Scientist: The binder covers several strands and neighboring loops on a C1q domain-containing protein from Pseudomonadota.

The target sequence is: MSSITLRNNTNSVAQYVVRKGQQIIARIPGIEPNAQMTIPTNETFEVVATAVIDGNTYTSAPQDVQGSMGFLAQVLQVPAQGTYEFDVQEVASKTPNALEFQKTCLSAVTFTITKDGKALQNVVVKDGFMVQTLDISDTFYVYAVVNGVTTAVTTFTNASAVVTAVTDTSDLESGYVTLQVN

The starting 66-residue minibinder is: SDIDYLADFIDRYGEWLLENADPRYLRNFKKYLKEFKKSEKDLTPKQKKALKKFEKFVKKLEKELQ

Predicted structure:
């Protein structure tokens, strides 16, 4: 429904990163000069968990995530096979407007948030029984990279905002790129 | 430390685990309980309280699976 518009009014290809709260919801590898694209702000993502235990990598099946949810990873011994089963359960989040990532095993677990098979963000939970929380409140943070210049992060709450990368033509030697939000 | 998070874990997931009791969870938690008790003398009062809460939870889970 709501979409952020990313616009490139510079002379170089612009890369964008878009966050909703602490969750990266888009990584855009390139928008051509004088082009734009839109990023839906209420998409479904997937979570995949991984752990390395005794040199072996264990990976969970992907699980859909939309809105406030929790994920609990556990490592269960399978004595008959001399191995482990890596179990990840979806649970209710105890924190409003947040994703929660928790594990009971002693090994670190990395939760990877993906969209359309592409990794957007890793959340590492190091201590057993620990919870790591990502805020997903409706505050958006955007930055761009244009010709090696990384902009300051621009913050807004309008889920239908237009974010435009522009150059400061008054100082051609500075190479300044800024983001304007409408 | 792992023990520092036990009380919060039980508060967040305890009811769900009891409703979805599974011998594999019980087996794991009994293993962890045994391991944590080896260092009990070195624990802070807060950690000892958390470990006691975990022990009570494991006993509850065990009863659900009888």
């Amino acid at each position: 429904m709501s979409s952020i518009t990313l616009r490139n009014n510079t002379n170089s290809v612009a890369q964008y990163v878009v966050r909703k709260g602490q969750q990266i919801i888009a990584r855009i590898p390139g928008i051509e000069p004088n082009a734009q694209m839109t990023i839906p702000t209420n998409e479904t993502f997937e979570v995949v968990a991984t752990a390395v235990i005794d040199g072996n990598t264990y990976t969970s099946a992907p699980q859909d995530v939309q809105g406030s949810m929790g994920f609990l990873a556990q490592v269960l011994q399978v004595p008959a096979q001399g191995t482990y089963e890596f179990d990840v359960q979806e649970v209710a989040s105890k924190t409003p407007n947040a994703l929660e990532f928790q594990k009971t095993c002693l090994s670190a677990v990395t939760f990877t948030i993906t969209k359309d098979g592409k990794a957007l963000q890793n959340v590492v939970v190091k201590d057993g029984f620990m919870v790591q929380t990502l805020d997903i409140s409706d505050t958006f943070y955007v930055y761009a990279v244009v010709n090696g210049v990384t902009t300051a992060v621009t913050t807004f709450t309008n889920a239908s905002a237009v974010v435009t990368a522009v150059t400061d033509t008054s100082d051609l030697e500075s190479g300044y790129v800024t983001l304007q939000v409408n | 430390s792992d023990i520092d998070y036990l009380a919060d874990f039980i508060d967040r997931y305890g009811e769900w685990l009891l409703e979805n009791a599974d011998p594999r969870y019980l087996r794991n938690f009994k293993k962890y309980l045994k391991e944590f008790k080896k260092s009990e003398k070195d624990l802070t009062p807060k950690q000892k309280k958390a470990l006691k809460k975990f022990e009570k939870f494991v006993k509850k889970l065990e009863k659900e699976l009888q």

Colleague: Every structure and binding outcome here is computed, not measured. The binder's first two helices face that surface. Each trial is compared with the reference, the best design so far.

Scientist: How does F9Y+D11S rate: helpful, harmful or neutral?

Colleague: Harmful, by prediction. In helix 1, binder Phe9 packs against target Gln102, Thr104 and Phe129, while Asp11 only grazes target Lys94. The variant has no reliable placement. An added hydroxyl may crowd position 9, but either swap could be responsible.

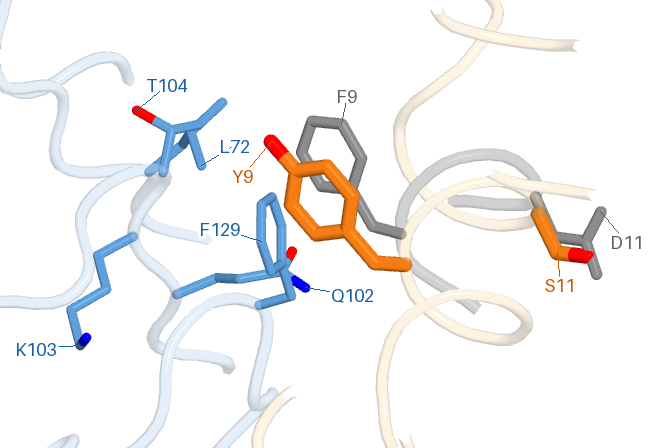
F9Y+D11S near target Gln102, Thr104 and Phe129, with old side chains gray, new ones orange and target residues blue. In every panel, a dashed line is a polar contact in that particular model; the discussion ignores those that don't recur across predictions.

Scientist: Is Y5Q worth synthesizing for tighter binding?

Colleague: Probably not; predicted binding looks unchanged. Binder Tyr5 in helix 1 lies against target Asp127, Phe129 and Met130. Glutamine keeps the latter two, so the ring seems dispensable.

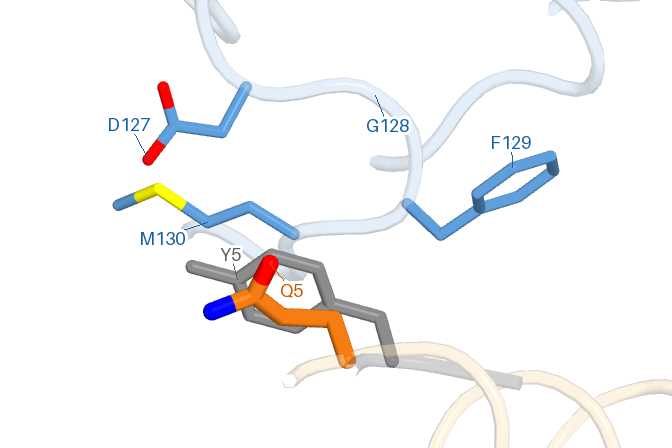
Y5Q beside target Asp127, Phe129 and Met130.

Scientist: True or false: F9M+R24Q binds about as well as the reference?

Colleague: False; it is predicted to bind worse. Position 9 loses its ring, and helix 2 loses the charge with which Arg24 pairs with target Glu85. Either might matter, and the modelled complex is too uncertain to say.

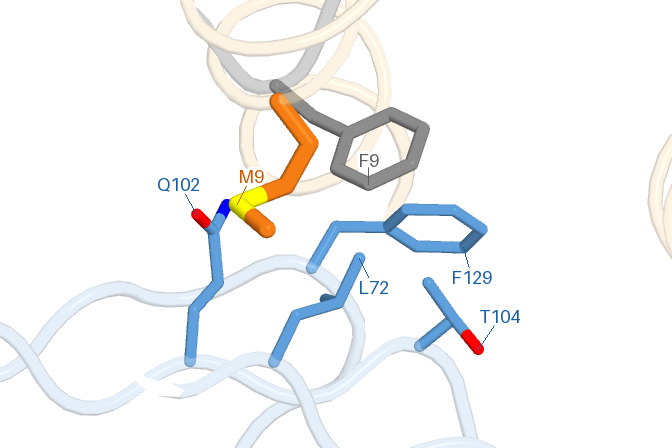
F9M overlaid on the reference pose, near target Gln102, Thr104 and Phe129.

Scientist: Does binding rise after R12Q?

Colleague: No, it stays flat in the prediction. Binder Arg12 in helix 1 touches target Lys94 and Val131 and forms a salt bridge with Glu100. Glutamine hydrogen-bonds to Glu100 instead, which apparently suffices.

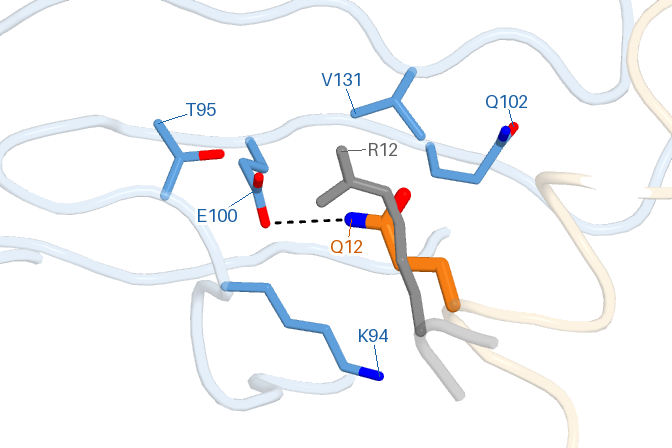
R12Q among target Lys94, Glu100 and Val131.

Scientist: Would K31Q+F36Y be worth keeping?

Colleague: Yes, predicted binding improves, and this becomes the reference. Both sit in helix 2. Position 31 brushes target Gln77 before and after, and either ring at 36 rests on target Phe129. The contacts don't explain the gain or single out a swap.

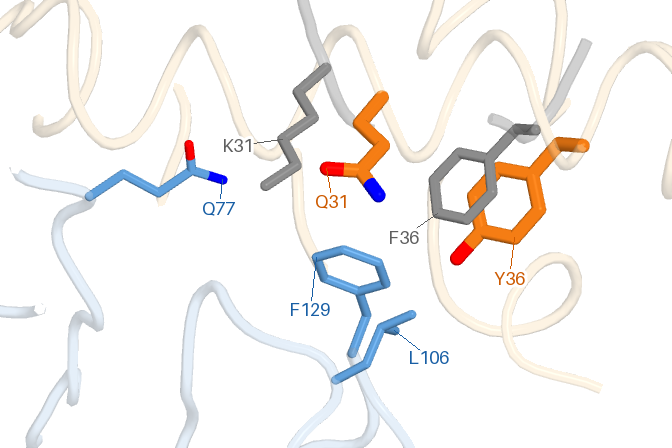
K31Q+F36Y with target Gln77, Leu106 and Phe129.

Scientist: Can I order F9N+R24K without risking binding?

Colleague: No, predicted binding drops sharply, with no dependable pose. Lysine retains the charge that Arg24 offers target Glu85, whereas asparagine puts a small polar group where a ring meets target Phe129. I suspect position 9, though it isn't tested alone.

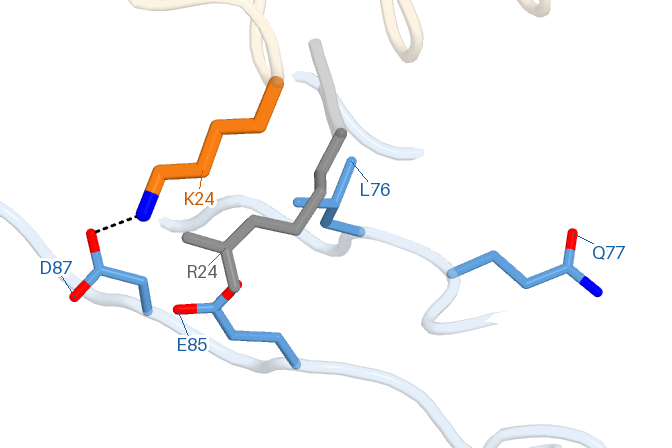
R24K near target Leu76, Gln77 and Glu85.

Scientist: Does R27F+Y36K help, hurt or do nothing?

Colleague: It is predicted to hurt. Binder Arg27 in helix 2 lies along target Gln77 and Pro79, and Tyr36 meets Phe129. The variant's position is unresolved. Lysine may be a poor partner for that ring, but the swaps can't be separated.

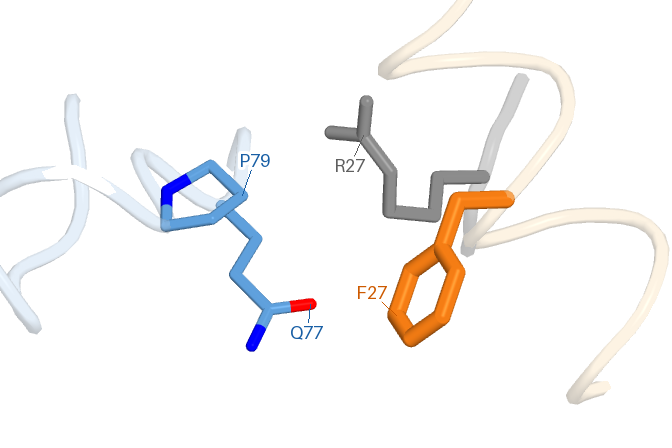
R27F beside target Gln77 and Pro79.

Scientist: Would Y32K be worth making for a tighter binder?

Colleague: No, expect weaker binding. Binder Tyr32 in helix 2 packs against target Cys105, Leu106 and Phe129 and hydrogen-bonds to Leu106's backbone. This swap alone leaves the docking uncertain, suggesting that the largely nonpolar patch prefers a broad ring to a flexible, charged chain.

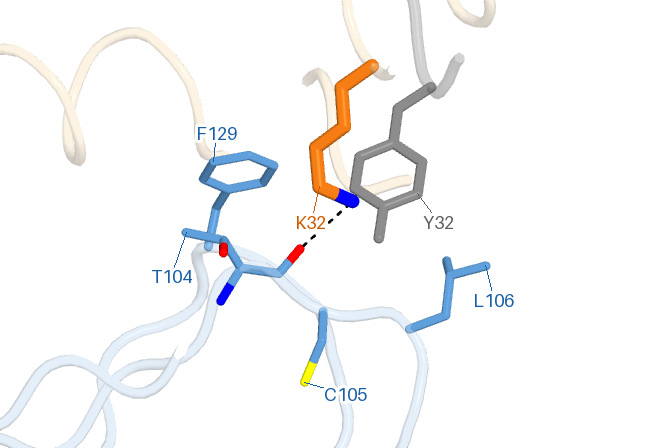
Y32K near target Cys105, Leu106 and Phe129.

Scientist: Suppose I claim N28Q and the reference bind about equally.

Colleague: The prediction says false; the variant is weaker. Binder Asn28 in helix 2 hydrogen-bonds to target Gln77 and Val75's backbone. Glutamine keeps the backbone bond but trades Gln77 for Leu76. Binder Tyr32 also loses target Cys105, and Tyr36 loses Phe129, so the extra length may displace the helix.

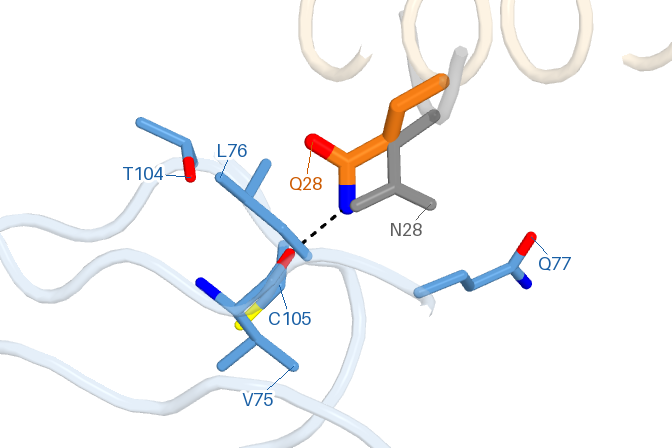
N28Q among target Val75, Leu76 and Gln77.

Scientist: Does R27H raise binding?

Colleague: No, computed binding falls. Histidine gains a hydrogen bond to target Gln77 but no longer touches Pro79. Arginine's reach or charge may count for more than that bond.

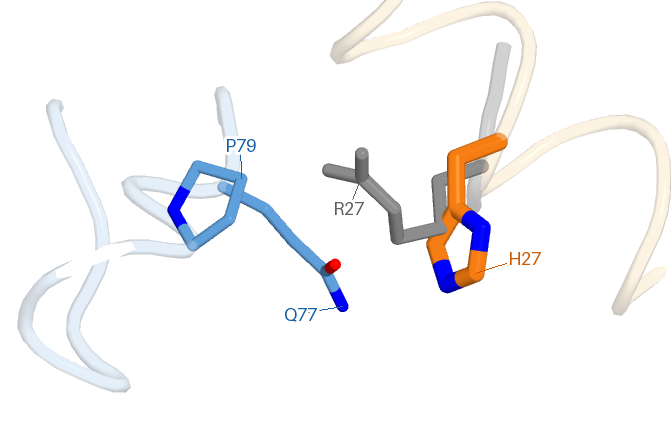
R27H beside target Gln77 and Pro79.

Scientist: If I adopt Y5L+Y36S, is it worth retaining?

Colleague: No, predicted binding declines, and no convincing arrangement emerges. Both swaps remove rings that touch target Phe129. Since position 5 tolerates glutamine, the tiny serine at 36 is the likelier cause, although leucine isn't cleared.

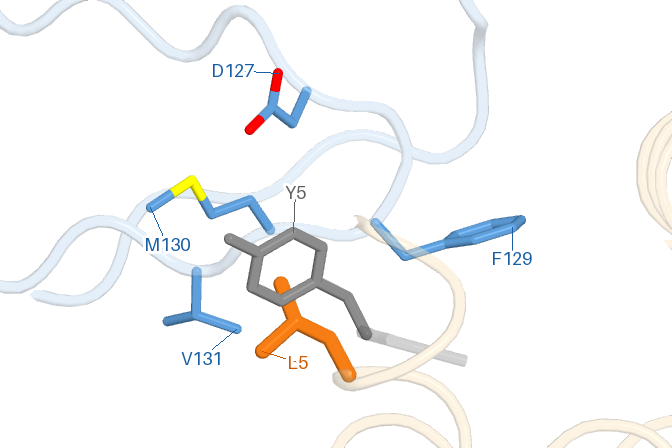
Y5L near target Asp127, Phe129 and Met130.

Scientist: Is F29S+Y36S safe to order?

Colleague: No, binding is expected to drop. Binder Phe29 in helix 2 contacts target Thr104 and joins Tyr36 against Phe129. The new pose is unreliable, but serines would plausibly leave this hydrophobic cluster underfilled.

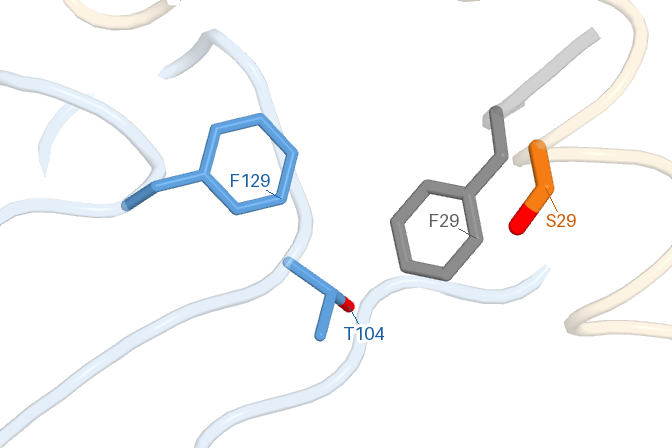
F29S near target Thr104 and Phe129.

Scientist: How would you rate F9Y+R27H?

Colleague: It hurts in the prediction, and the contacts can't be read with confidence. R27H is already unfavorable alone, so this says little about how tyrosine fits against target Phe129.

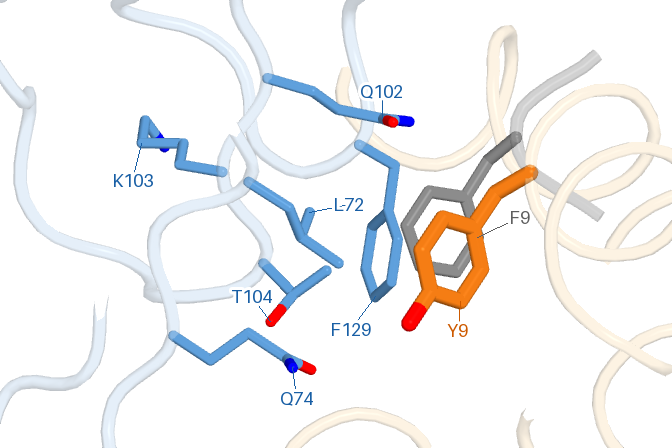
F9Y with target Gln102, Thr104 and Phe129.

Scientist: Should I synthesize R12T+R24K to tighten binding?

Colleague: No, it is predicted to bind worse, with no settled placement. Both binder arginines reach target glutamates, Glu100 and Glu85 respectively. Threonine may be too short to bond as glutamine does, or lysine may pack less well along target Leu76 and Gln77.

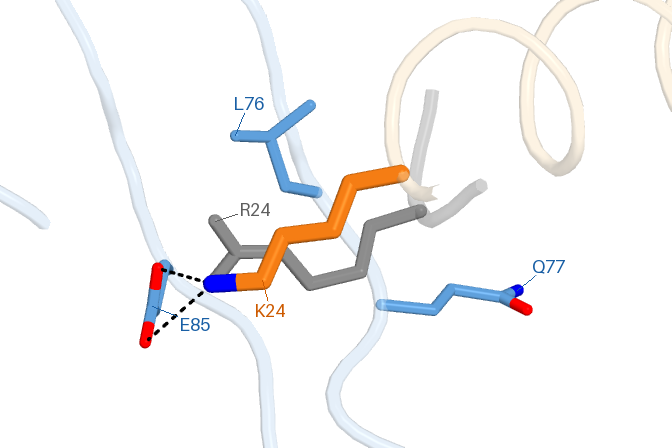
R24K beside target Leu76, Gln77 and Glu85.

Scientist: True or false: F9H+Y13S roughly matches the reference?

Colleague: False; predicted binding is far worse. Binder Tyr13, a helical turn from Phe9, covers target Leu72, Val91 and Gln102. No trustworthy pose remains, perhaps because both swaps strip hydrophobic surface from the same face of helix 1.

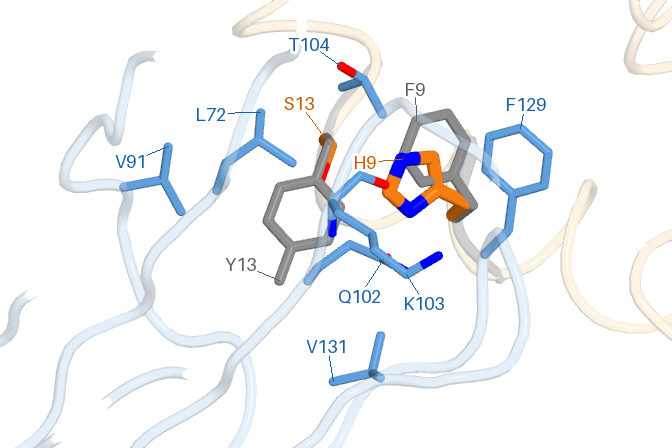
F9H+Y13S overlaid on the reference pose, near target Leu72, Val91, Gln102 and Phe129.

Scientist: Does binding go up with D22N+N28D?

Colleague: Yes, predicted binding rises greatly, making this the reference. In the binder's loop, Asp22 has no steady partner, but Asn22 packs against target Leu76 and Gln77 and hydrogen-bonds to Gln77's backbone. Asp28 gives up its predecessor's bonds and touches target Leu106, while binder Arg24 loses its salt bridge to Glu85. The binder seems to resettle with its loop anchored, though neither swap can take sole credit.

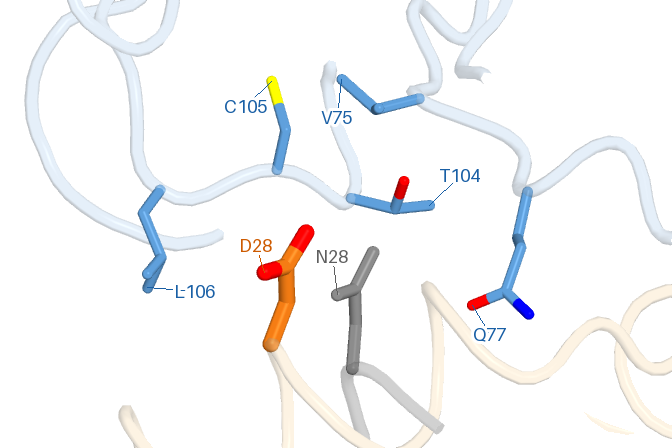
N28D among target Val75, Gln77 and Leu106.

Scientist: Would W16Y earn its place?

Colleague: Yes, modelled binding improves, and it joins the reference. Binder Trp16 in helix 1 packs against target Gln74 and Gln89. Tyrosine hydrogen-bonds to both and still packs on Gln89. Its hydroxyl probably suits these amides, even though binder Tyr13 loses a bond to target Gln102.

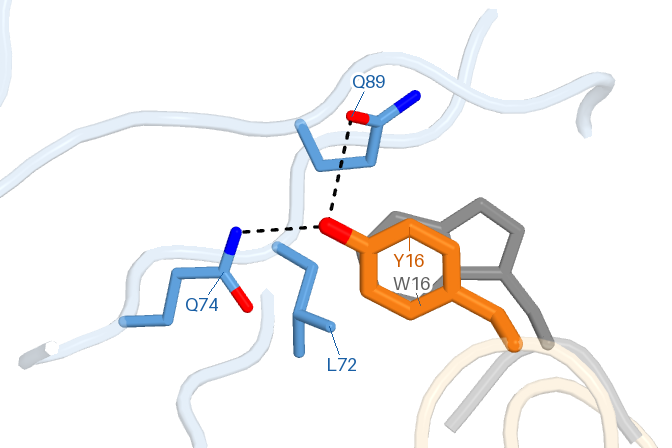
W16Y beside target Leu72, Gln74 and Gln89.

Scientist: Can I order Y25V without losing binding?

Colleague: Yes, binding is predicted to hold steady, so the reference stays. Binder Tyr25 in helix 2 hydrogen-bonds to target Gln74 and packs against Leu76 and Thr104. Valine hardly reaches them, and binder Tyr16 loses its Gln74 bond. Binder Arg24 gains contact with target Gln77, but that doesn't clearly explain the tolerance.

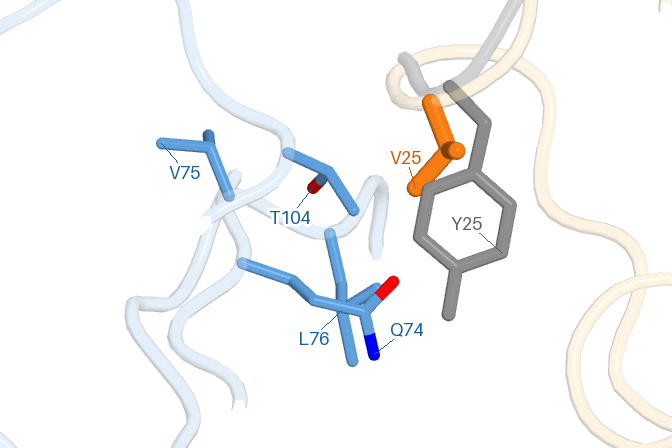
Y25V near target Gln74, Leu76 and Thr104.

Scientist: Which design comes out best?

Colleague: The one carrying W16Y+D22N+N28D+K31Q+F36Y, with a confidently modelled interface and far better predicted binding than the start.

Its sequence is: SDIDYLADFIDRYGEYLLENANPRYLRDFKQYLKEYKKSEKDLTPKQKKALKKFEKFVKKLEKELQ

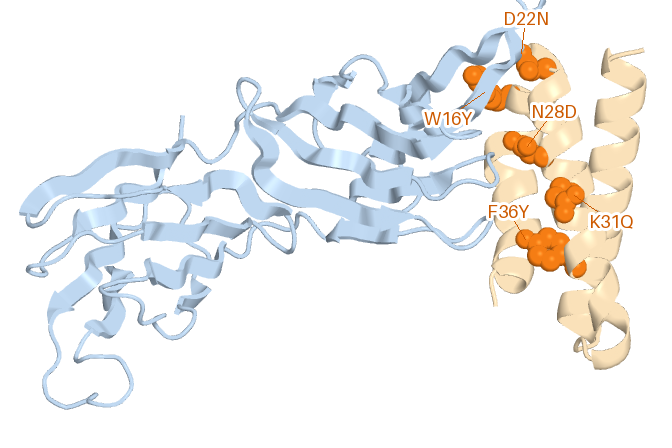
The final complex, with the target pale blue, the binder pale orange and changed side chains as orange spheres.

Scientist: So what does this target want from a binder?

Colleague: The predictions favor a hydrophobic cluster around target Phe129, including binder Phe9, Phe29, Tyr32 and Tyr36, with Tyr13 covering target Leu72 and Val91. Only Tyr32 among these is tested alone. Along the polar edge, they favor binder Tyr16 bonding to target Gln74 and Gln89, and Asn22 at target Gln77's backbone, paired with Asp28. Arginine is preferred over histidine at binder position 27, while 5 and 12 accept glutamine and 25 accepts valine. They argue against lengthening residue 28 to glutamine, or replacing the cluster's rings with small polar or charged side chains.